# Side-chain recognition in a minibinder for a Cyanovirin-N domain-containing protein

The target was a Cyanovirin-N domain-containing protein from Hypocreales.

Target sequence: MAIRTAVILSLIGSTFAQISRSCVDIALDSATNVLSAKCTPADHSAAVPTSLDLNLCIGYDGTQLTATRPGNFGTSCSGCSLYTGPDPWYSTEVYWISCTCTGQSAASTINLEVASAHQYITNNNGKLTC

Starting binder sequence: QEIRIKPKKEDEGIELILDEEKNQIYSYTPEGSLNQISFKEAYKILISEKEFYDEEKFEEFKKILLYKINQ

Predicted structure:
């Protein structure tokens, strides 16, 4: 049975939509650390191009990547790759970056979609934001 | 195969993840940072964050870490 309830509050999720669910063509330019995507605006119109310099969002504290604004992680980290993998809490597929950072032999990795309050790098009405 | 200890509530503690096959342990922070750490550092985290874990799971994971540290 189809319920024709108008989702009056479609905007509730749209102010800070999860990028893995509302964006396509998500890519990382590893030379610049600019994340690019096409993200669906809050009014559900066609997805629009957007980009975000991850240095504005991600830092490095000498041992791990951090959610820091601005963080300038690119001064300490290089060789970053973007990939999808399960969120350790929710098991859903999310976007991660993994980089080689000074002082570490193992890769330094951070979940782009789950930081404090579960939505760090998000789609805000068609724009990648942190 | 992985052995994990999760905090009782998300965003209030560190998840520890032991990959038994690779004999490597990771911390996963509330910020979403995933890091390979030493077994000694994992033990330190487990003890300092004790109140965030279920008591039974805490004791089980503590035994595992002590074994790993002492081998």
């Amino acid at each position: 049975m189809a319920i024709r309830t108008a989702v009056i509050l479609s905007l509730i999720g749209s102010t800070f939509a999860q990028i893995s669910r509302s964006c396509v063509d998500i890519a990382l330019d590893s030379a610049t650390n600019v994340l690019s995507a096409k993200c669906t605006p809050a009014d559900h119109s066609a997805a629009v191009p957007t980009s975000l310099d991850l240095n504005l969002c991600i830092g490095y504290d000498g041992t791990q990547l951090t959610a820091t604004r601005p963080g300038n992680f690119g001064t300490s980290c290089s060789g970053c790759s973007l990939y999808t993998g399960p969120d350790p809490w929710y098991s859903t597929e999310v976007y991660w970056i993994s980089c080689t950072c000074t002082g570490q032999s193992a890769a330094s990795t951070i979940n782009l979609e789950v930081a404090s309050a579960h939505q760090y790098i998000t789609n805000n009405n068609g724009k990648l934001t942190c | 195969q992985e052995i994990r200890i999760k905090p009782k509530k998300e965003d209030e503690g560190i998840e520890l993840i032991l990959d038994e096959e690779k004999n490597q342990i990771y911390s996963y922070t509330p910020e979403g940072s995933l890091n390979q750490i030493s077994f000694k550092e994992a033990y330190k985290i487990l003890i300092s964050e004790k109140e965030f874990y279920d008591e039974e799971k805490f004791e089980e994971f503590k035994k595992i870490l002590l074994y790993k540290i002492n081998q």

All structures here were modeled, and every effect on binding is a prediction rather than a measurement.

## 1. L34R

The L34R variant was predicted to bind worse than the starting design. Leu34, in the binder's fourth strand, had rested against target Trp96 and Thr109 while pairing its backbone with Thr109. Arginine preserved the backbone pairing and the Trp96 contact but no longer packed against Thr109. A compact hydrocarbon probably suited this surface better than a long, charged side chain.

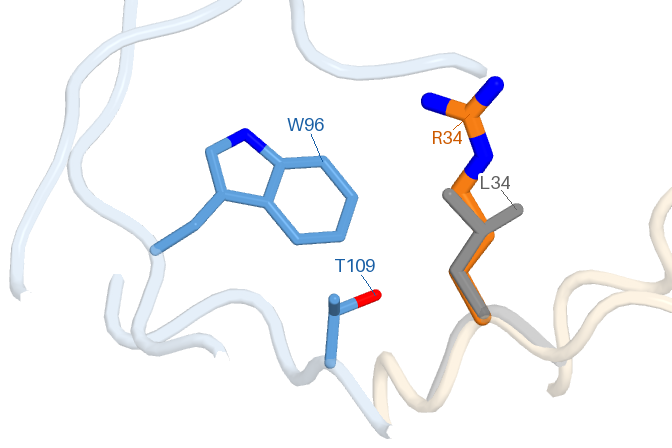
L34R beside target Trp96 and Thr109, with the old side chain in gray, the new one in orange and target residues in blue. The close-ups each come from a single predicted structure, whose polar contacts are dashed; the text goes by what most predictions agree on, which may be fewer bonds.

## 2. E10Y and P30I

Together, E10Y and P30I were strongly disfavored by the calculation. Both positions lay in binder loops. Glu10 had contacted target Trp89, Tyr90 and His118, hydrogen bonding to Tyr90 and His118, whereas Pro30 had only grazed target Val114, Ala115 and Ser116. The variant could not be placed reliably on the target, and the loss could not be assigned to either mutation.

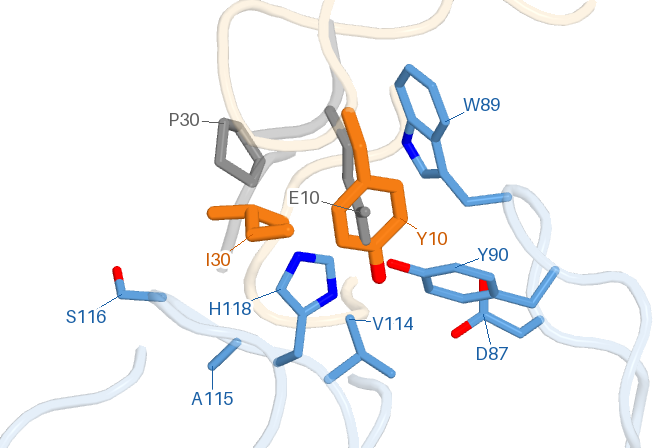
E10Y and P30I overlaid on the earlier pose, near target Trp89, Tyr90, Val114 and His118.

## 3. P30F and G32W

The pair P30F and G32W was expected to reduce affinity greatly. Binder Pro30 had made only light contact, but Gly32, in the fourth strand, had shared a backbone hydrogen bond with target Asn111. No dependable complex emerged for the variant. An indole in place of glycine may have obstructed the close approach of the strands, although replacing the rigid loop proline could also have contributed.

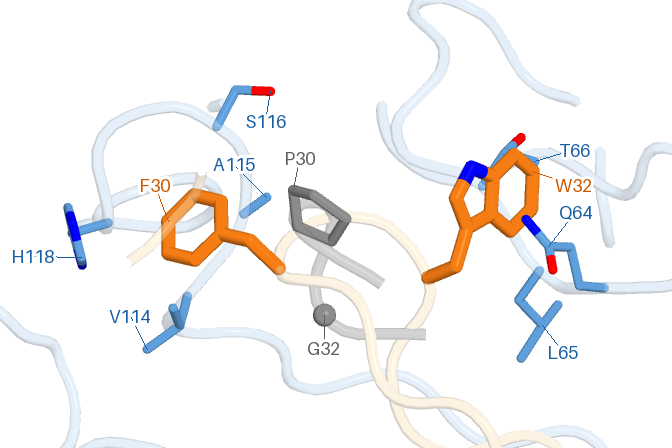
P30F and G32W superimposed on the earlier pose, near target Gln64, Leu65, Thr66 and Val114.

## 4. R4K and Y28H

With R4K and Y28H, the binder was far inferior by the score. Arg4, in its first strand, had merely brushed target Pro88. Tyr28, in its third strand, had lain against target Pro88 and Trp96 and hydrogen bonded to Asn111. These richer contacts made the loss of tyrosine the likelier cause, but the mutations were not separated and the new binding geometry was uncertain.

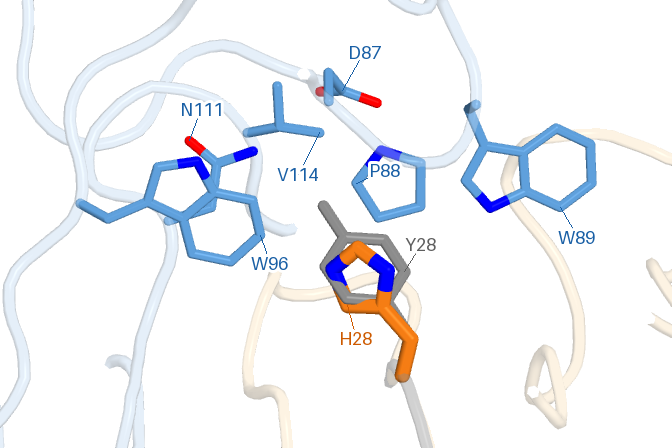
Y28H laid onto the earlier pose, among target Pro88, Trp89, Trp96 and Asn111.

## 5. K6T

The calculation disfavored K6T. Lys6, in a binder loop, had leaned on target Trp89, and threonine still did so, leaving no obvious explanation in the contacts. One possibility was that the long methylene chain of lysine covered the indole better than a short, branched side chain could.

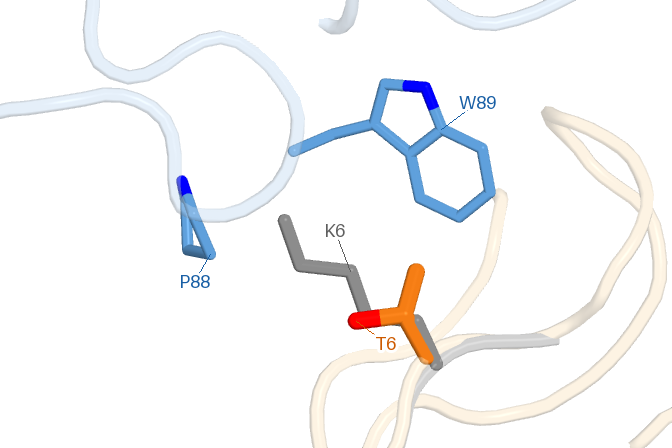
K6T next to target Pro88 and Trp89.

## 6. N35I

N35I was predicted to bind far worse than the running best, which was still the starting design. Asn35, in the binder's fourth strand, had formed a hydrogen bond with target Gln64. The side chain of isoleucine can neither donate nor accept such a bond, which suggested a need for polarity here, though the variant yielded no trustworthy pose to inspect.

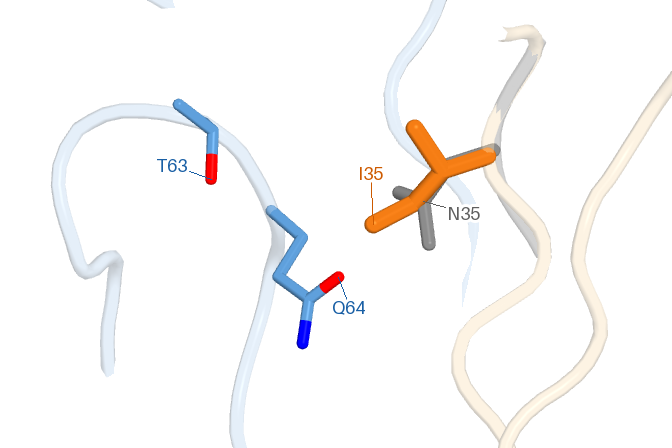
N35I overlaid on the earlier pose, beside target Thr63 and Gln64.

## 7. K6R and E31H

Combining K6R with E31H was expected to reduce affinity. Binder Arg6 kept the contact with target Trp89 and added a hydrogen bond to the backbone of Pro88. In another binder loop, Glu31 had fitted against target Thr66 and Ala67 and bonded to the Ala67 backbone, whereas histidine only skimmed target Ala67, Ile110 and Val114. The losses at position 31 plausibly outweighed any gain at position 6, but neither mutation was tested alone.

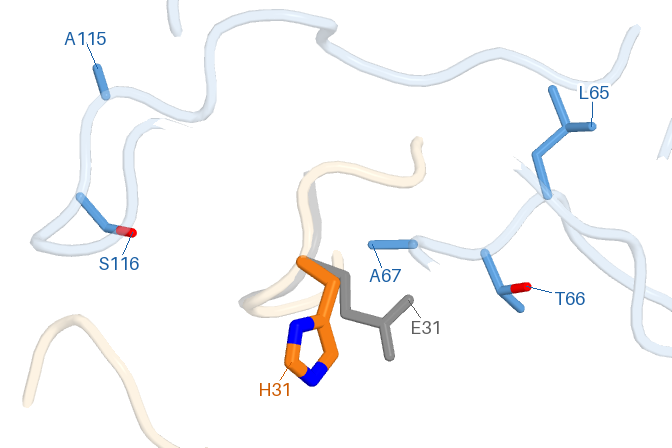
E31H near target Leu65, Thr66 and Ala67.

## 8. P7N

P7N proved inferior by the score. The ring of Pro7, in a binder loop, had sat against target Trp89, which asparagine scarcely reached. Proline often stacks well on aromatic rings and also restrains the backbone, so the mutation may have sacrificed both packing and loop rigidity.

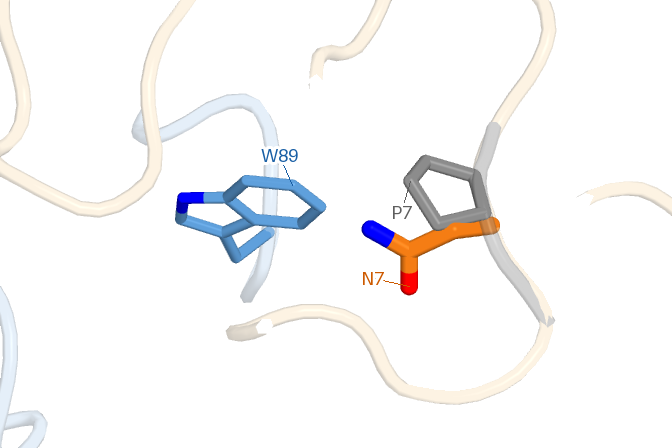
P7N alongside target Trp89.

## 9. Y28W

The Y28W mutation was heavily disfavored by the calculation. Binder Tyr28 had combined packing against target Pro88 and Trp96 with a hydrogen bond to Asn111, and with tryptophan the model found no convincing bound arrangement. Aromatic character alone appeared insufficient, perhaps because the site required the size of a phenol ring or the placement of its hydroxyl.

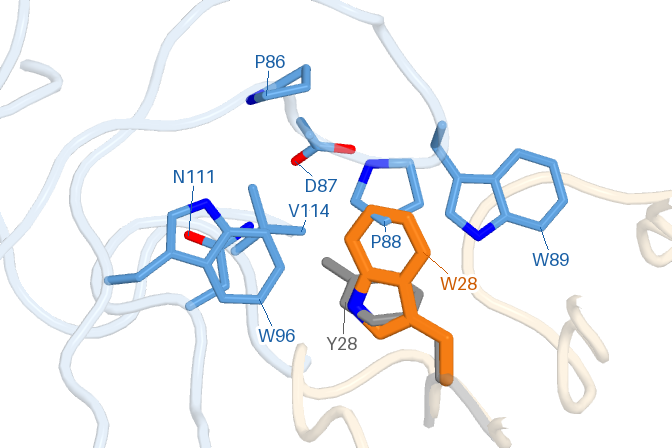
Y28W superimposed on the earlier pose, among target Pro88, Trp89, Trp96 and Asn111.

## 10. E10P and S27K

The variant carrying E10P and S27K was predicted to bind better and became the running best. In the binder loop, Pro10 retained contact with target Trp89 but gave up the interactions of glutamate with Tyr90 and His118. In the third strand, where binder Ser27 had lacked a steady partner, Lys27 hydrogen bonded to target Gln64.

The binder's fourth strand also adjusted: Ser33 now touched target Gln64, and Asn35 traded its hydrogen bond with Gln64 for bonds to target Ser108 and the Thr63 backbone. The reach of lysine may have organized this polar network, although this variant alone could not divide the credit.

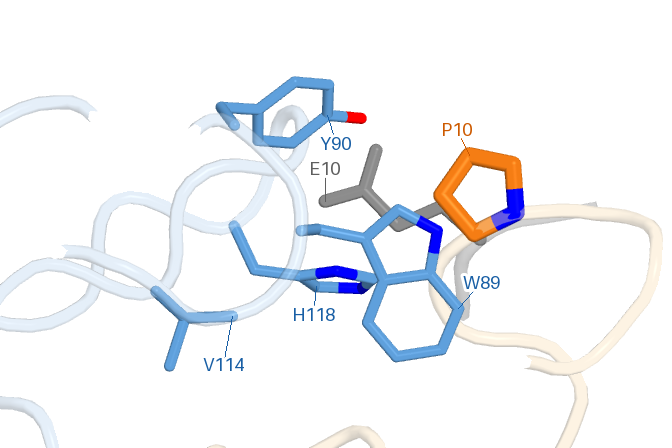
E10P near target Trp89, Tyr90, Val114 and His118.

## 11. P10E

The reversion P10E left predicted binding about the same. Like proline, the restored binder glutamate contacted target Trp89, and it also regained packing and a hydrogen bond with Tyr90, to no evident benefit. Because Lys27 was still present, the result pointed to S27K as the main source of the preceding gain. The running best kept Pro10.

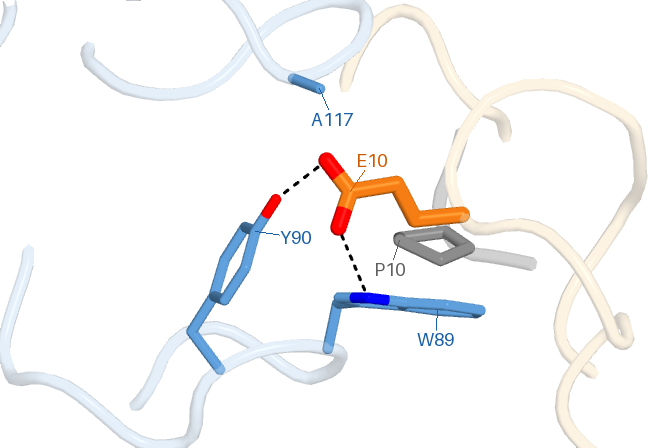
P10E beside target Trp89, Tyr90 and Ala117.

## 12. E31D

E31D was expected to reduce affinity. Aspartate reproduced the contacts of binder Glu31 with target Thr66 and Ala67, including the bond to the Ala67 backbone. Elsewhere, binder Asn35 lost its bonds to target Thr63 and Ser108, and binder Tyr28 lost touch with target Trp89. The shorter side chain may have shifted the binder, at a cost not repaid by new contacts from its Arg4, Lys6 and Ile17 to the target loop bearing Pro88 and Trp89.

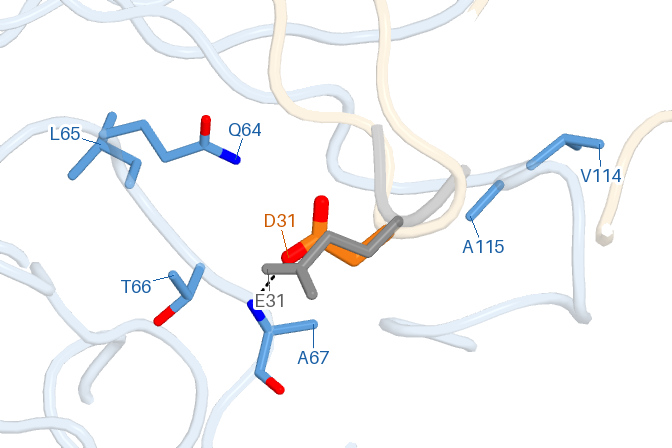
E31D near target Gln64, Leu65, Thr66 and Ala67.

## 13. E20V

The calculation was essentially indifferent to E20V. Neither glutamate nor valine at this binder loop position made lasting contact with the target, which probably explained the tolerance. The contact between binder Tyr28 and target Trp89 disappeared without an apparent penalty. The mutation was not carried forward.

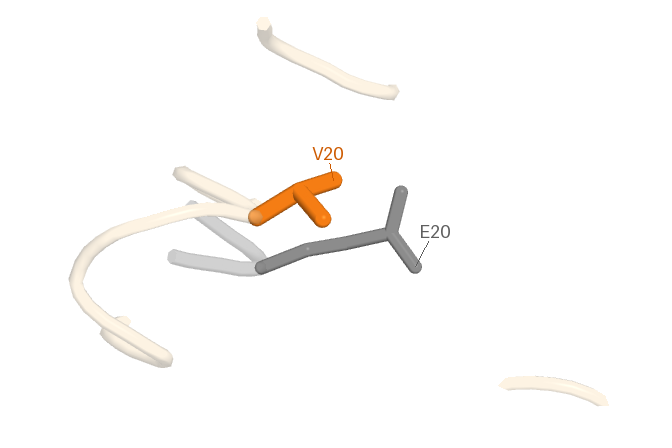
E20V, with no target residue close enough to be drawn.

## 14. N35I

Introduced into the running best containing Pro10 and Lys27, N35I was far inferior by the score. Binder Ile35 still rested against target Gln64 but lacked the hydrogen bonds of asparagine to Ser108 and the Thr63 backbone. Binder Lys27 also lost its bond to target Gln64, and binder Glu31 its packing against target Thr66. Added contacts from binder Arg4 and Ile17 to target Pro88 did not compensate, suggesting that the amide supported a wider polar network.

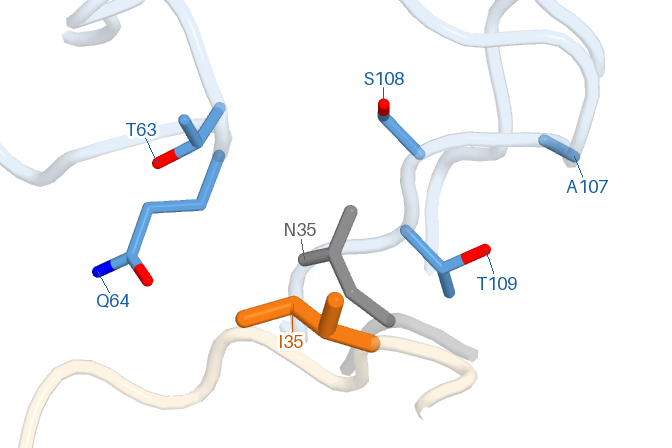
N35I among target Thr63, Gln64, Ala107, Ser108 and Thr109.

## 15. E15M

E15M was expected to enhance affinity, and the variant became the running best. Glu15, in the binder's second strand, had contacted target Trp89, whereas methionine spanned both Pro88 and Trp89. Binder Ile17 also gained packing against Pro88, and binder Arg4 bonded to that proline's backbone, while binder Asp11 lost contact with target Ser116. A flexible, nonpolar side chain probably matched the proline and indole rings better than a carboxylate did.

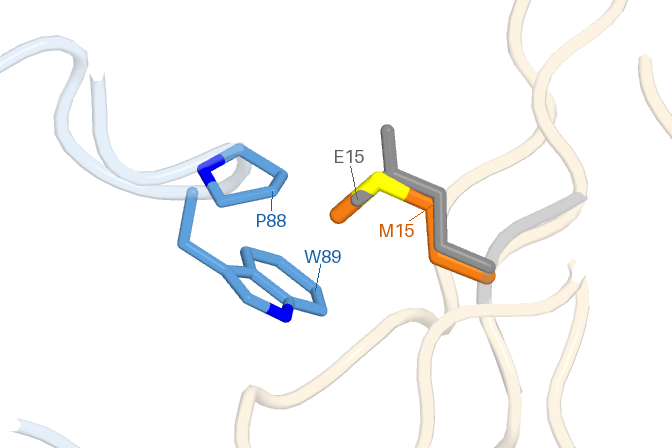
E15M next to target Pro88 and Trp89.

## 16. Y28W

On the running best containing Met15, Y28W was predicted to bind much worse. Binder Trp28 remained against target Pro88 and Trp96 but lost the Trp89 contact and the hydrogen bond to Asn111. Binder Leu34 gained a backbone hydrogen bond to target Thr109 yet stopped packing against it and Trp96, and binder Ser33 lost its packing against target Gln64. The larger ring seemed both to remove a polar anchor and to unsettle the neighboring strand.

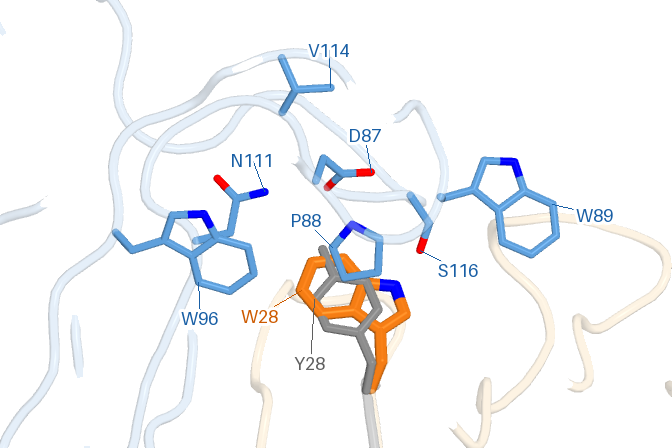
Y28W among target Pro88, Trp89, Trp96 and Asn111.

## The final design and the target's preferences

The best design overall carried E10P, E15M and S27K. It was predicted to bind far better than the starting design, and its interface was modeled with confidence.

Final binder sequence: QEIRIKPKKPDEGIMLILDEEKNQIYKYTPEGSLNQISFKEAYKILISEKEFYDEEKFEEFKKILLYKINQ

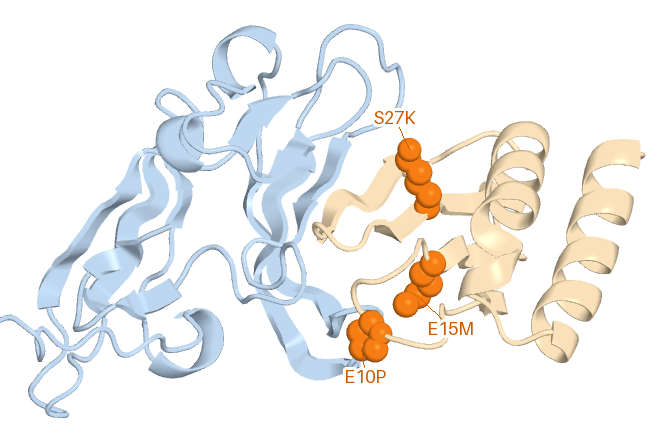
The final complex, with the target in pale blue, the binder in pale orange and the side chains that differ from the start as orange spheres.

The predictions favored nonpolar packing around target Pro88, Trp89 and Trp96. On the binder, this meant a long side chain such as lysine at position 6, proline at 7, methionine at 15 and leucine at 34, supported by the untested Ile17. Tyrosine at 28 appeared central, touching this whole patch while bonding to target Asn111. Position 10 accepted proline or glutamate, and position 20 glutamate or valine.

Beside that patch, the predictions favored hydrogen bonds. The backbones of binder Gly32 and Leu34 paired with target Asn111 and Thr109. Binder Lys27 reached target Gln64, binder Glu31 engaged the backbone of target Ala67, and binder Asn35 bridged target Thr63 and Ser108.

The clearest mutations to avoid were Y28W and N35I, each strongly disfavored in two backgrounds. L34R, K6T, P7N and E31D carried smaller predicted costs. Replacements of binder Pro30 or Gly32, and histidine at 28 or 31, also warranted caution, although they were disfavored in paired mutations and never tested alone.